The nanobody covers a surface of its target, a GST N-terminal domain-containing protein from the Patescibacteria group, made up of an exposed strand and the helices and loops around it. Every effect on binding described here, like every structure, is computed rather than measured.

Target sequence: MVIYVKTGCPFCAKVLAVARELNVALEERNIADLGVADELIARGGKRQVPYVVDEKNNVEMYESGDIVEYLKKTYDEGDT

Starting nanobody: QVQLVESGGGLVQPGGSLRLSCAASGFTVSDYNMAWFRQAPGKEREGVSWLNGLNGRATYVDSVKDRFTISRHNANNTVYLQMNMLKPEDTAIYYCAATSSDKTRGPAWYFDYWGQGTQVTVSS

Residues are numbered sequentially along each chain, not by an antibody scheme. The binder's CDR3 loop runs along the target's strand from Asn58 to Tyr62, pairing backbone with backbone, while CDR2 lies against target residues Ile41 to Lys46. All swaps are in the binder, and each mutant is compared with the template, the best design so far.

## Mutant 1: positions 103 and 104

With lysine 103 to asparagine and threonine 104 to leucine, both in CDR3, the predicted interaction suffers greatly. The long lysine rests against the target's Met61 and Asp66, which asparagine only grazes. Leucine packs against target Gly44, Tyr51 and Tyr62 but lacks threonine's hydrogen bond to Tyr51. Either swap could be responsible.

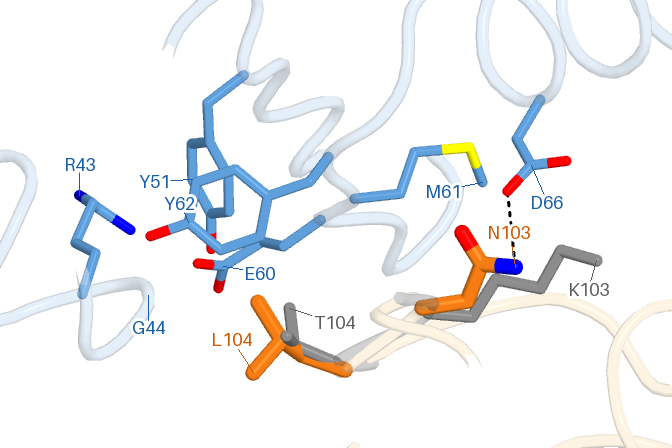
Lysine 103 to asparagine and threonine 104 to leucine near target Tyr51, Met61 and Asp66, with old side chains gray, new ones orange and target residues blue. In every panel, a dashed line is a polar contact in that particular model; the description keeps to bonds found in a majority of the models.

## Mutant 2: position 102

Under aspartate 102 to isoleucine, the interface is predicted to become much weaker. Isoleucine still touches the target's Tyr62 and Glu63, but the backbone hydrogen bond to Tyr62 disappears. A bulky, branched residue may disturb this end of the strand pairing.

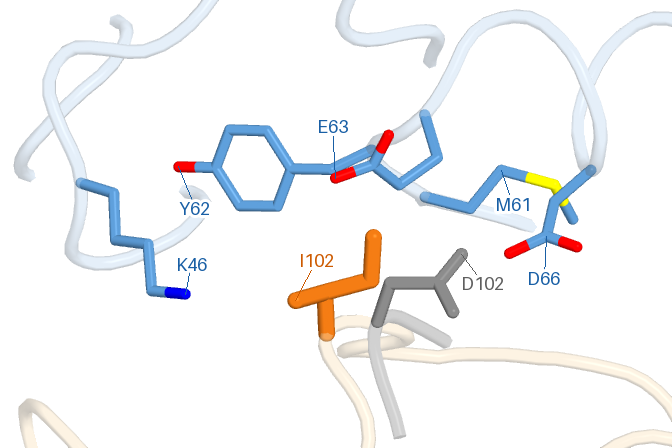
Aspartate 102 to isoleucine beside target Tyr62 and Glu63.

## Mutant 3: position 105

Against the template, arginine 105 to serine likely loses heavily on binding. Arginine forms salt bridges with the target's Glu55 and Glu60. Serine hydrogen-bonds to the strand's backbone but offers these acids no charge, which probably explains the loss.

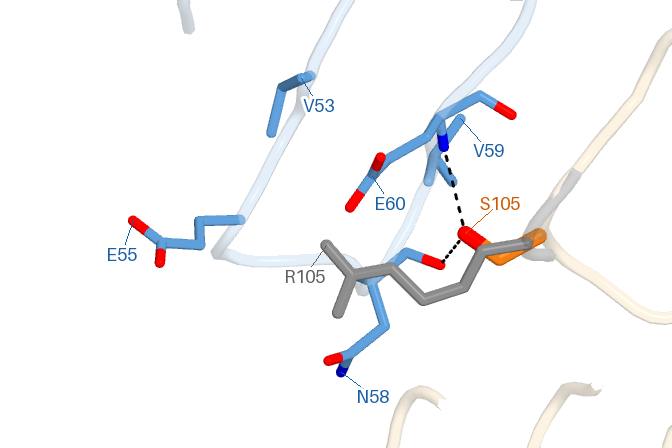
Arginine 105 to serine near target Glu55, Asn58 and Glu60.

## Mutant 4: positions 57 and 109

With arginine 57 to glycine and tryptophan 109 to tyrosine, the modelled interaction suffers badly. In CDR2, arginine hydrogen-bonds to the backbone of target Arg43 and forms a salt bridge with target Glu60; glycine makes no lasting contact. Tyrosine, like tryptophan, lies against target Lys73. The visible loss is at 57, although neither swap is isolated.

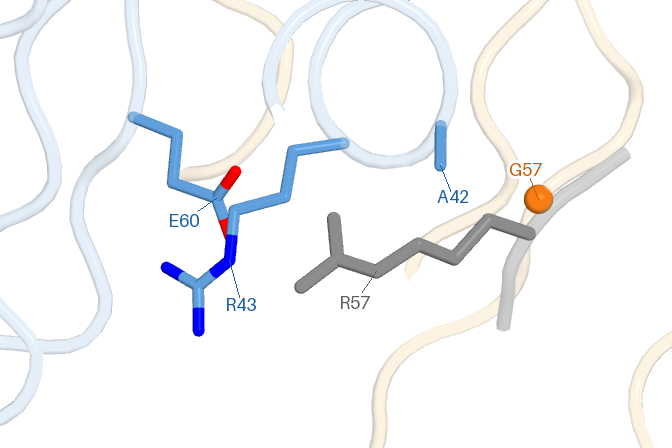
Arginine 57 to glycine near target Arg43 and Glu60.

## Mutant 5: position 110

Under tyrosine 110 to histidine, the interface is expected to become stronger, and this mutant becomes the template. Both rings pack against the target's Met61, so the direct contact does not explain the gain. The binder's Trp109 now also reaches target Tyr70, suggesting that the smaller ring may let CDR3 settle closer.

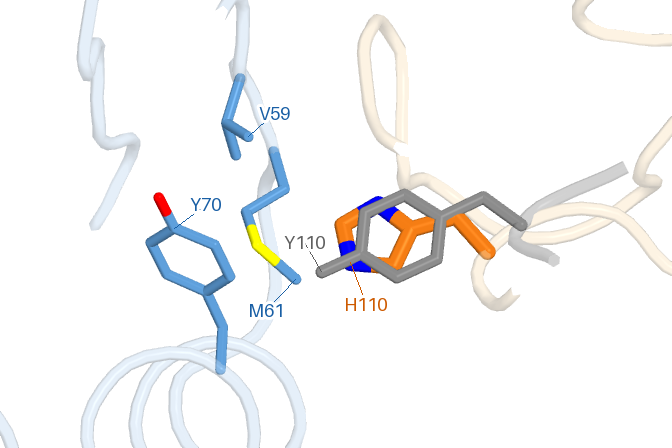
Tyrosine 110 to histidine beside target Met61 and Tyr70.

## Mutant 6: positions 102 and 105

Aspartate 102 to asparagine with arginine 105 to alanine likely loses to the template by a wide margin. In this template, aspartate forms a salt bridge with target Lys46, which neutral asparagine cannot. Alanine gives up the bridges to target Glu55 and Glu60. Both positions keep their backbone hydrogen bonds, so the missing charges are the probable cause.

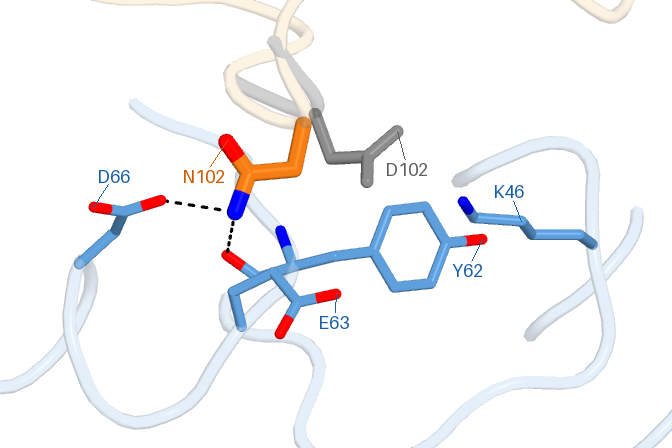
Aspartate 102 to asparagine near target Lys46 and Tyr62.

## Mutant 7: positions 55 and 104

The computed interaction suffers severely with asparagine 55 to threonine and threonine 104 to tyrosine. In CDR2, the shorter threonine loses asparagine's hydrogen bonds to the backbone of target Ile41 and Ala42. Tyrosine reaches target Gly44 but loses the backbone pairing with Glu60. Its broader packing apparently cannot offset the combined losses.

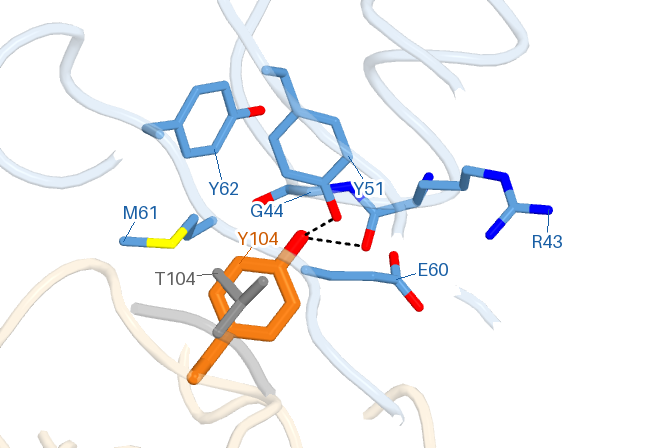
Threonine 104 to tyrosine among target Gly44, Tyr51, Glu60 and Tyr62.

## Mutant 8: position 57

Under arginine 57 to histidine, the modelled interface becomes weaker. Histidine only brushes the target's Ala42 and Arg43, losing both the hydrogen bond to the Arg43 backbone and the bridge to Glu60. Those bonds seem to outweigh any repulsion between the binder's arginine and the target's.

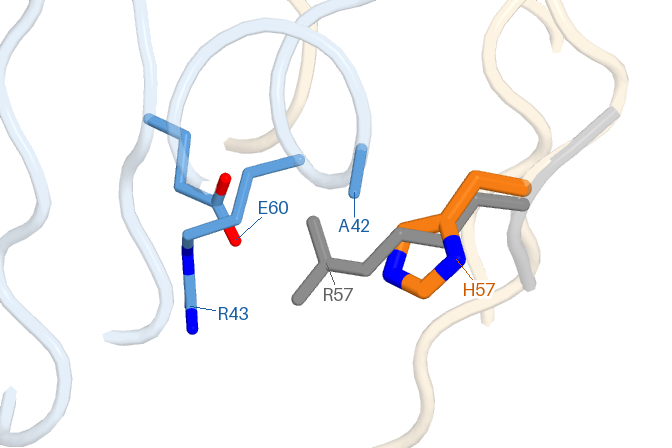
Arginine 57 to histidine near target Ala42, Arg43 and Glu60.

## Mutant 9: positions 57 and 104

Arginine 57 to glutamine with threonine 104 to asparagine likely falls far behind the template on binding. The complex cannot be modelled reliably, so the new contacts are unknown. Both original residues bond to target Glu60, and changing them together may loosen CDR2 and CDR3 at once.

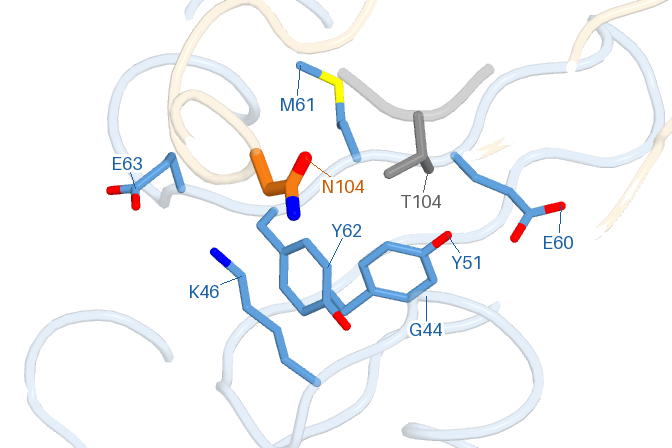
Threonine 104 to asparagine, laid onto the template's pose, near target Tyr51 and Glu60.

## Mutant 10: position 106

With glycine 106 to aspartate, the predicted interaction suffers sharply, and the binder's placement becomes uncertain. Glycine pairs with the backbone of target Asn58. A side chain here may crowd the strand, and an acidic one adds negative charge to a region already holding target Glu55 and Glu60.

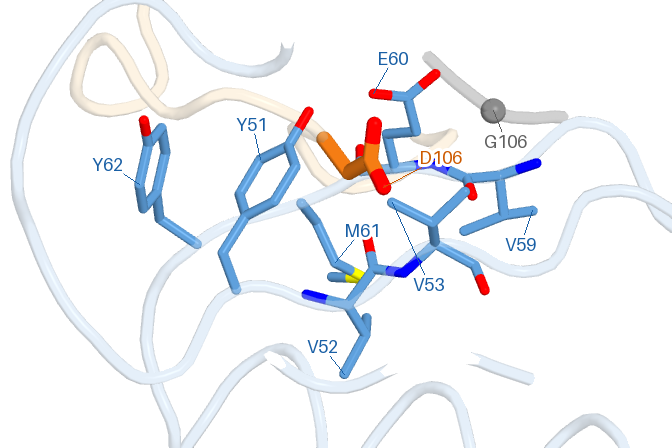
Glycine 106 to aspartate, laid onto the template's pose, near target Val59 and Glu60.

## Mutant 11: position 105

Under arginine 105 to lysine, the interface is expected to become far weaker. Lysine keeps the positive charge and hydrogen-bonds to target Asn58, yet forms neither salt bridge. Charge alone seems insufficient: spanning target Glu55 and Glu60 probably takes arginine's longer reach and broad guanidinium group.

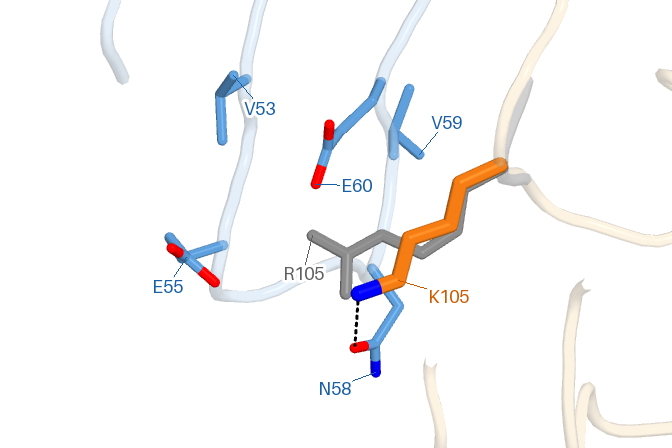
Arginine 105 to lysine near target Glu55, Asn58 and Glu60.

## Mutant 12: positions 54 and 104

Against the template, leucine 54 to glutamine with threonine 104 to lysine likely wins on binding, and both swaps are carried forward. Glutamine, in CDR2, covers the target's Gly45 and Lys46 as leucine does. Lysine drops the hydrogen bond to target Tyr51 but keeps the backbone pairing and packs against Glu60 and Tyr62. Positive charge may suit this acidic neighborhood, though no new salt bridge appears. The contacts leave the gain unexplained, and neither swap can be credited alone.

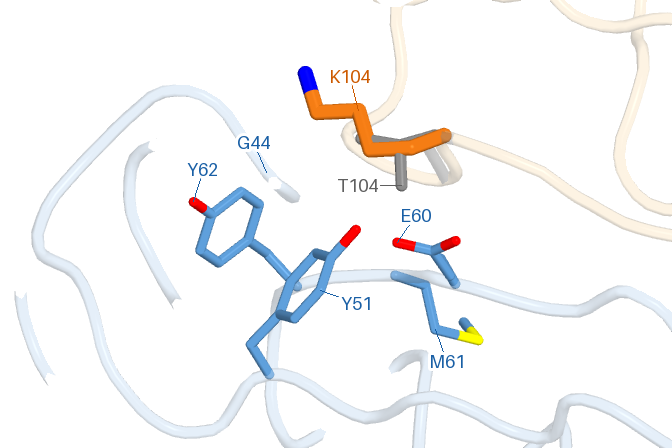
Threonine 104 to lysine near target Tyr51, Glu60 and Tyr62.

## Mutant 13: positions 105 and 106

The computed interaction suffers heavily with arginine 105 to methionine and glycine 106 to lysine, and no dependable arrangement of the complex emerges. Uncharged methionine cannot form salt bridges with the target's glutamates, while lysine may crowd the backbone pairing with target Asn58.

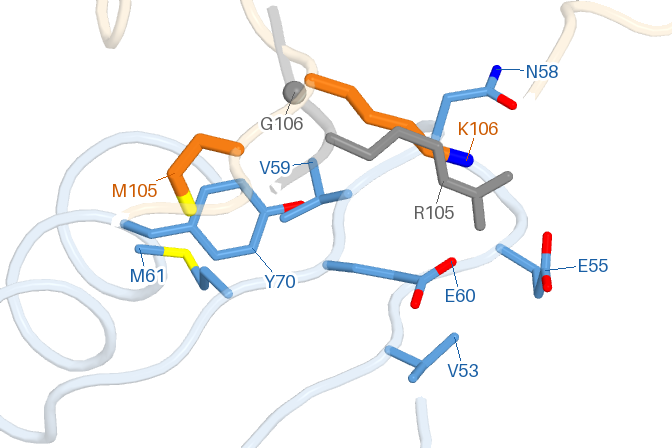
Arginine 105 to methionine and glycine 106 to lysine, laid onto the template's pose, near target Glu55, Asn58 and Glu60.

## Mutant 14: positions 105 and 109

Under arginine 105 to histidine and tryptophan 109 to glutamine, the predicted interface becomes much weaker, again without a trustworthy model. Histidine is short and mostly neutral, and glutamine lacks the broad ring that covers the target's helix at Glu69, Tyr70 and Lys73. Other mutants show that replacing this arginine is costly by itself, so the tryptophan's share is unclear.

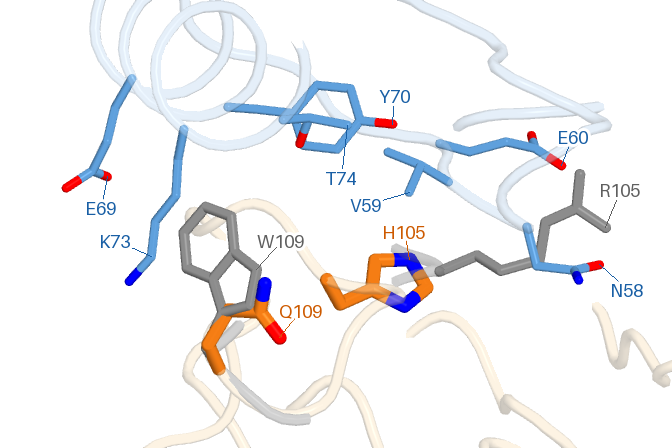
Arginine 105 to histidine and tryptophan 109 to glutamine, laid onto the template's pose, near target Glu60, Tyr70 and Lys73.

## Mutant 15: position 103

Lysine 103 to leucine likely loses substantially to the template on binding. Leucine retains the contact with target Met61 but not with Asp66. The site appears to favor a long side chain whose carbons cover the methionine while its positive tip approaches the acid.

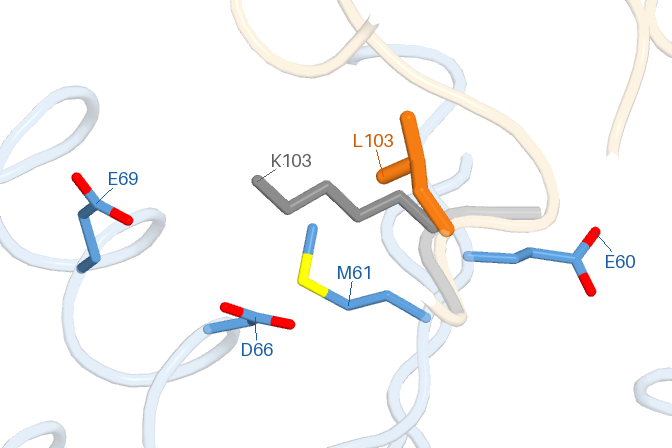
Lysine 103 to leucine beside target Met61 and Asp66.

## Mutant 16: position 105

With arginine 105 to threonine, the modelled interaction suffers greatly. Like serine, threonine hydrogen-bonds to the backbone of target Asn58 and Glu60, and this again seems a poor substitute for two salt bridges.

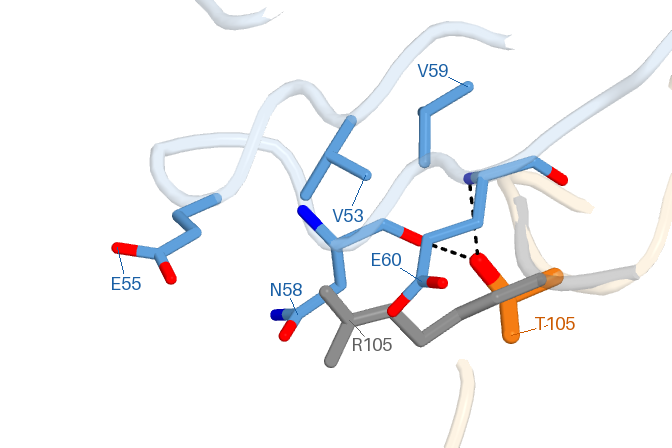
Arginine 105 to threonine near target Glu55, Asn58 and Glu60.

## Mutant 17: positions 104 and 105

Under lysine 104 to tyrosine and arginine 105 to glycine, the interface is expected to weaken drastically. Tyrosine adds contacts with target Gly44 and Tyr51 and keeps the backbone pairing. Glycine, however, loses both salt bridges and only skims target Asn58, which could mask any benefit from the ring.

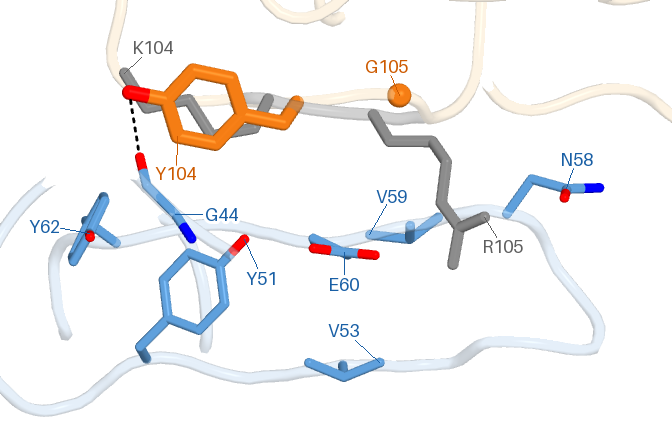
Lysine 104 to tyrosine and arginine 105 to glycine near target Tyr51, Asn58 and Glu60.

## Mutant 18: position 57

Against the template, arginine 57 to threonine likely loses on binding. Threonine makes only faint contact with target Ala42 and, like histidine, seems too short to link the target's Arg43 backbone with Glu60.

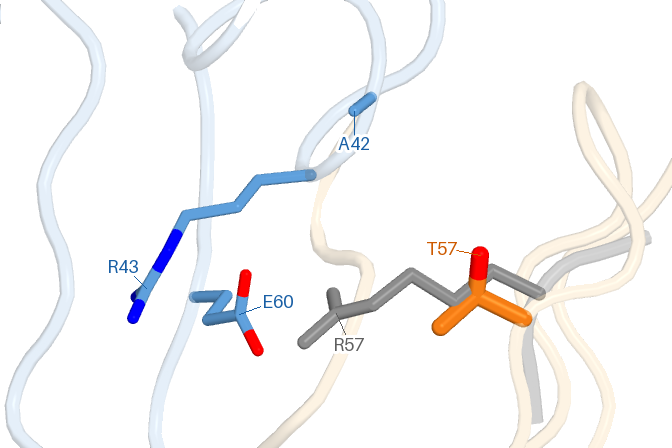
Arginine 57 to threonine near target Ala42, Arg43 and Glu60.

## What the target favors

The best design overall is mutant 12, carrying leucine 54 to glutamine, threonine 104 to lysine and tyrosine 110 to histidine. Its interface is modelled with confidence, and it is predicted to bind far better than the starting nanobody.

Final nanobody: QVQLVESGGGLVQPGGSLRLSCAASGFTVSDYNMAWFRQAPGKEREGVSWLNGQNGRATYVDSVKDRFTISRHNANNTVYLQMNMLKPEDTAIYYCAATSSDKKRGPAWHFDYWGQGTQVTVSS

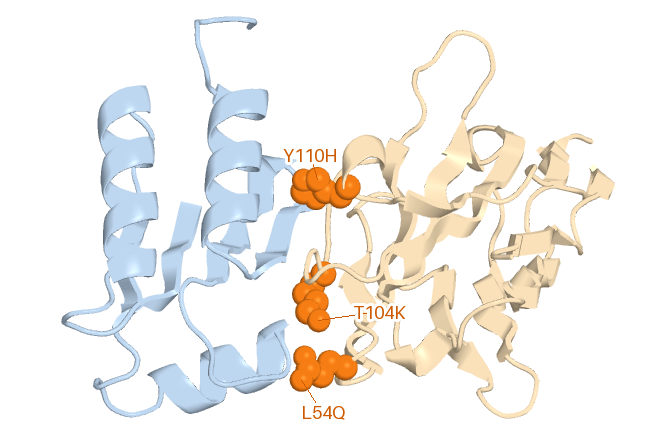
The final complex, with the target pale blue, the binder pale orange and side chains that differ from the start as orange spheres.

The predictions favor a CDR3 that pairs its backbone with target Asn58, Glu60 and Tyr62 and complements the surrounding charges. The binder's Arg105 is central, bridging target Glu55 and Glu60, and even lysine is a poor replacement. Arg57 contributes more moderately, linking target Glu60 to the Arg43 backbone. The models also prefer the binder's Asp102 near target Lys46, its Lys103 across target Met61 and Asp66, and glycine at 106.

At binder position 110, histidine is favored over tyrosine, while Gln54 and Lys104 are supported only as a pair. The binder's Asn55 and Trp109 seem worth keeping for their backbone hydrogen bonding and helix packing, respectively, although neither is changed alone. The predictions argue against shortening either arginine, placing hydrophobic residues at 102 or 103, or adding a charged side chain at 106.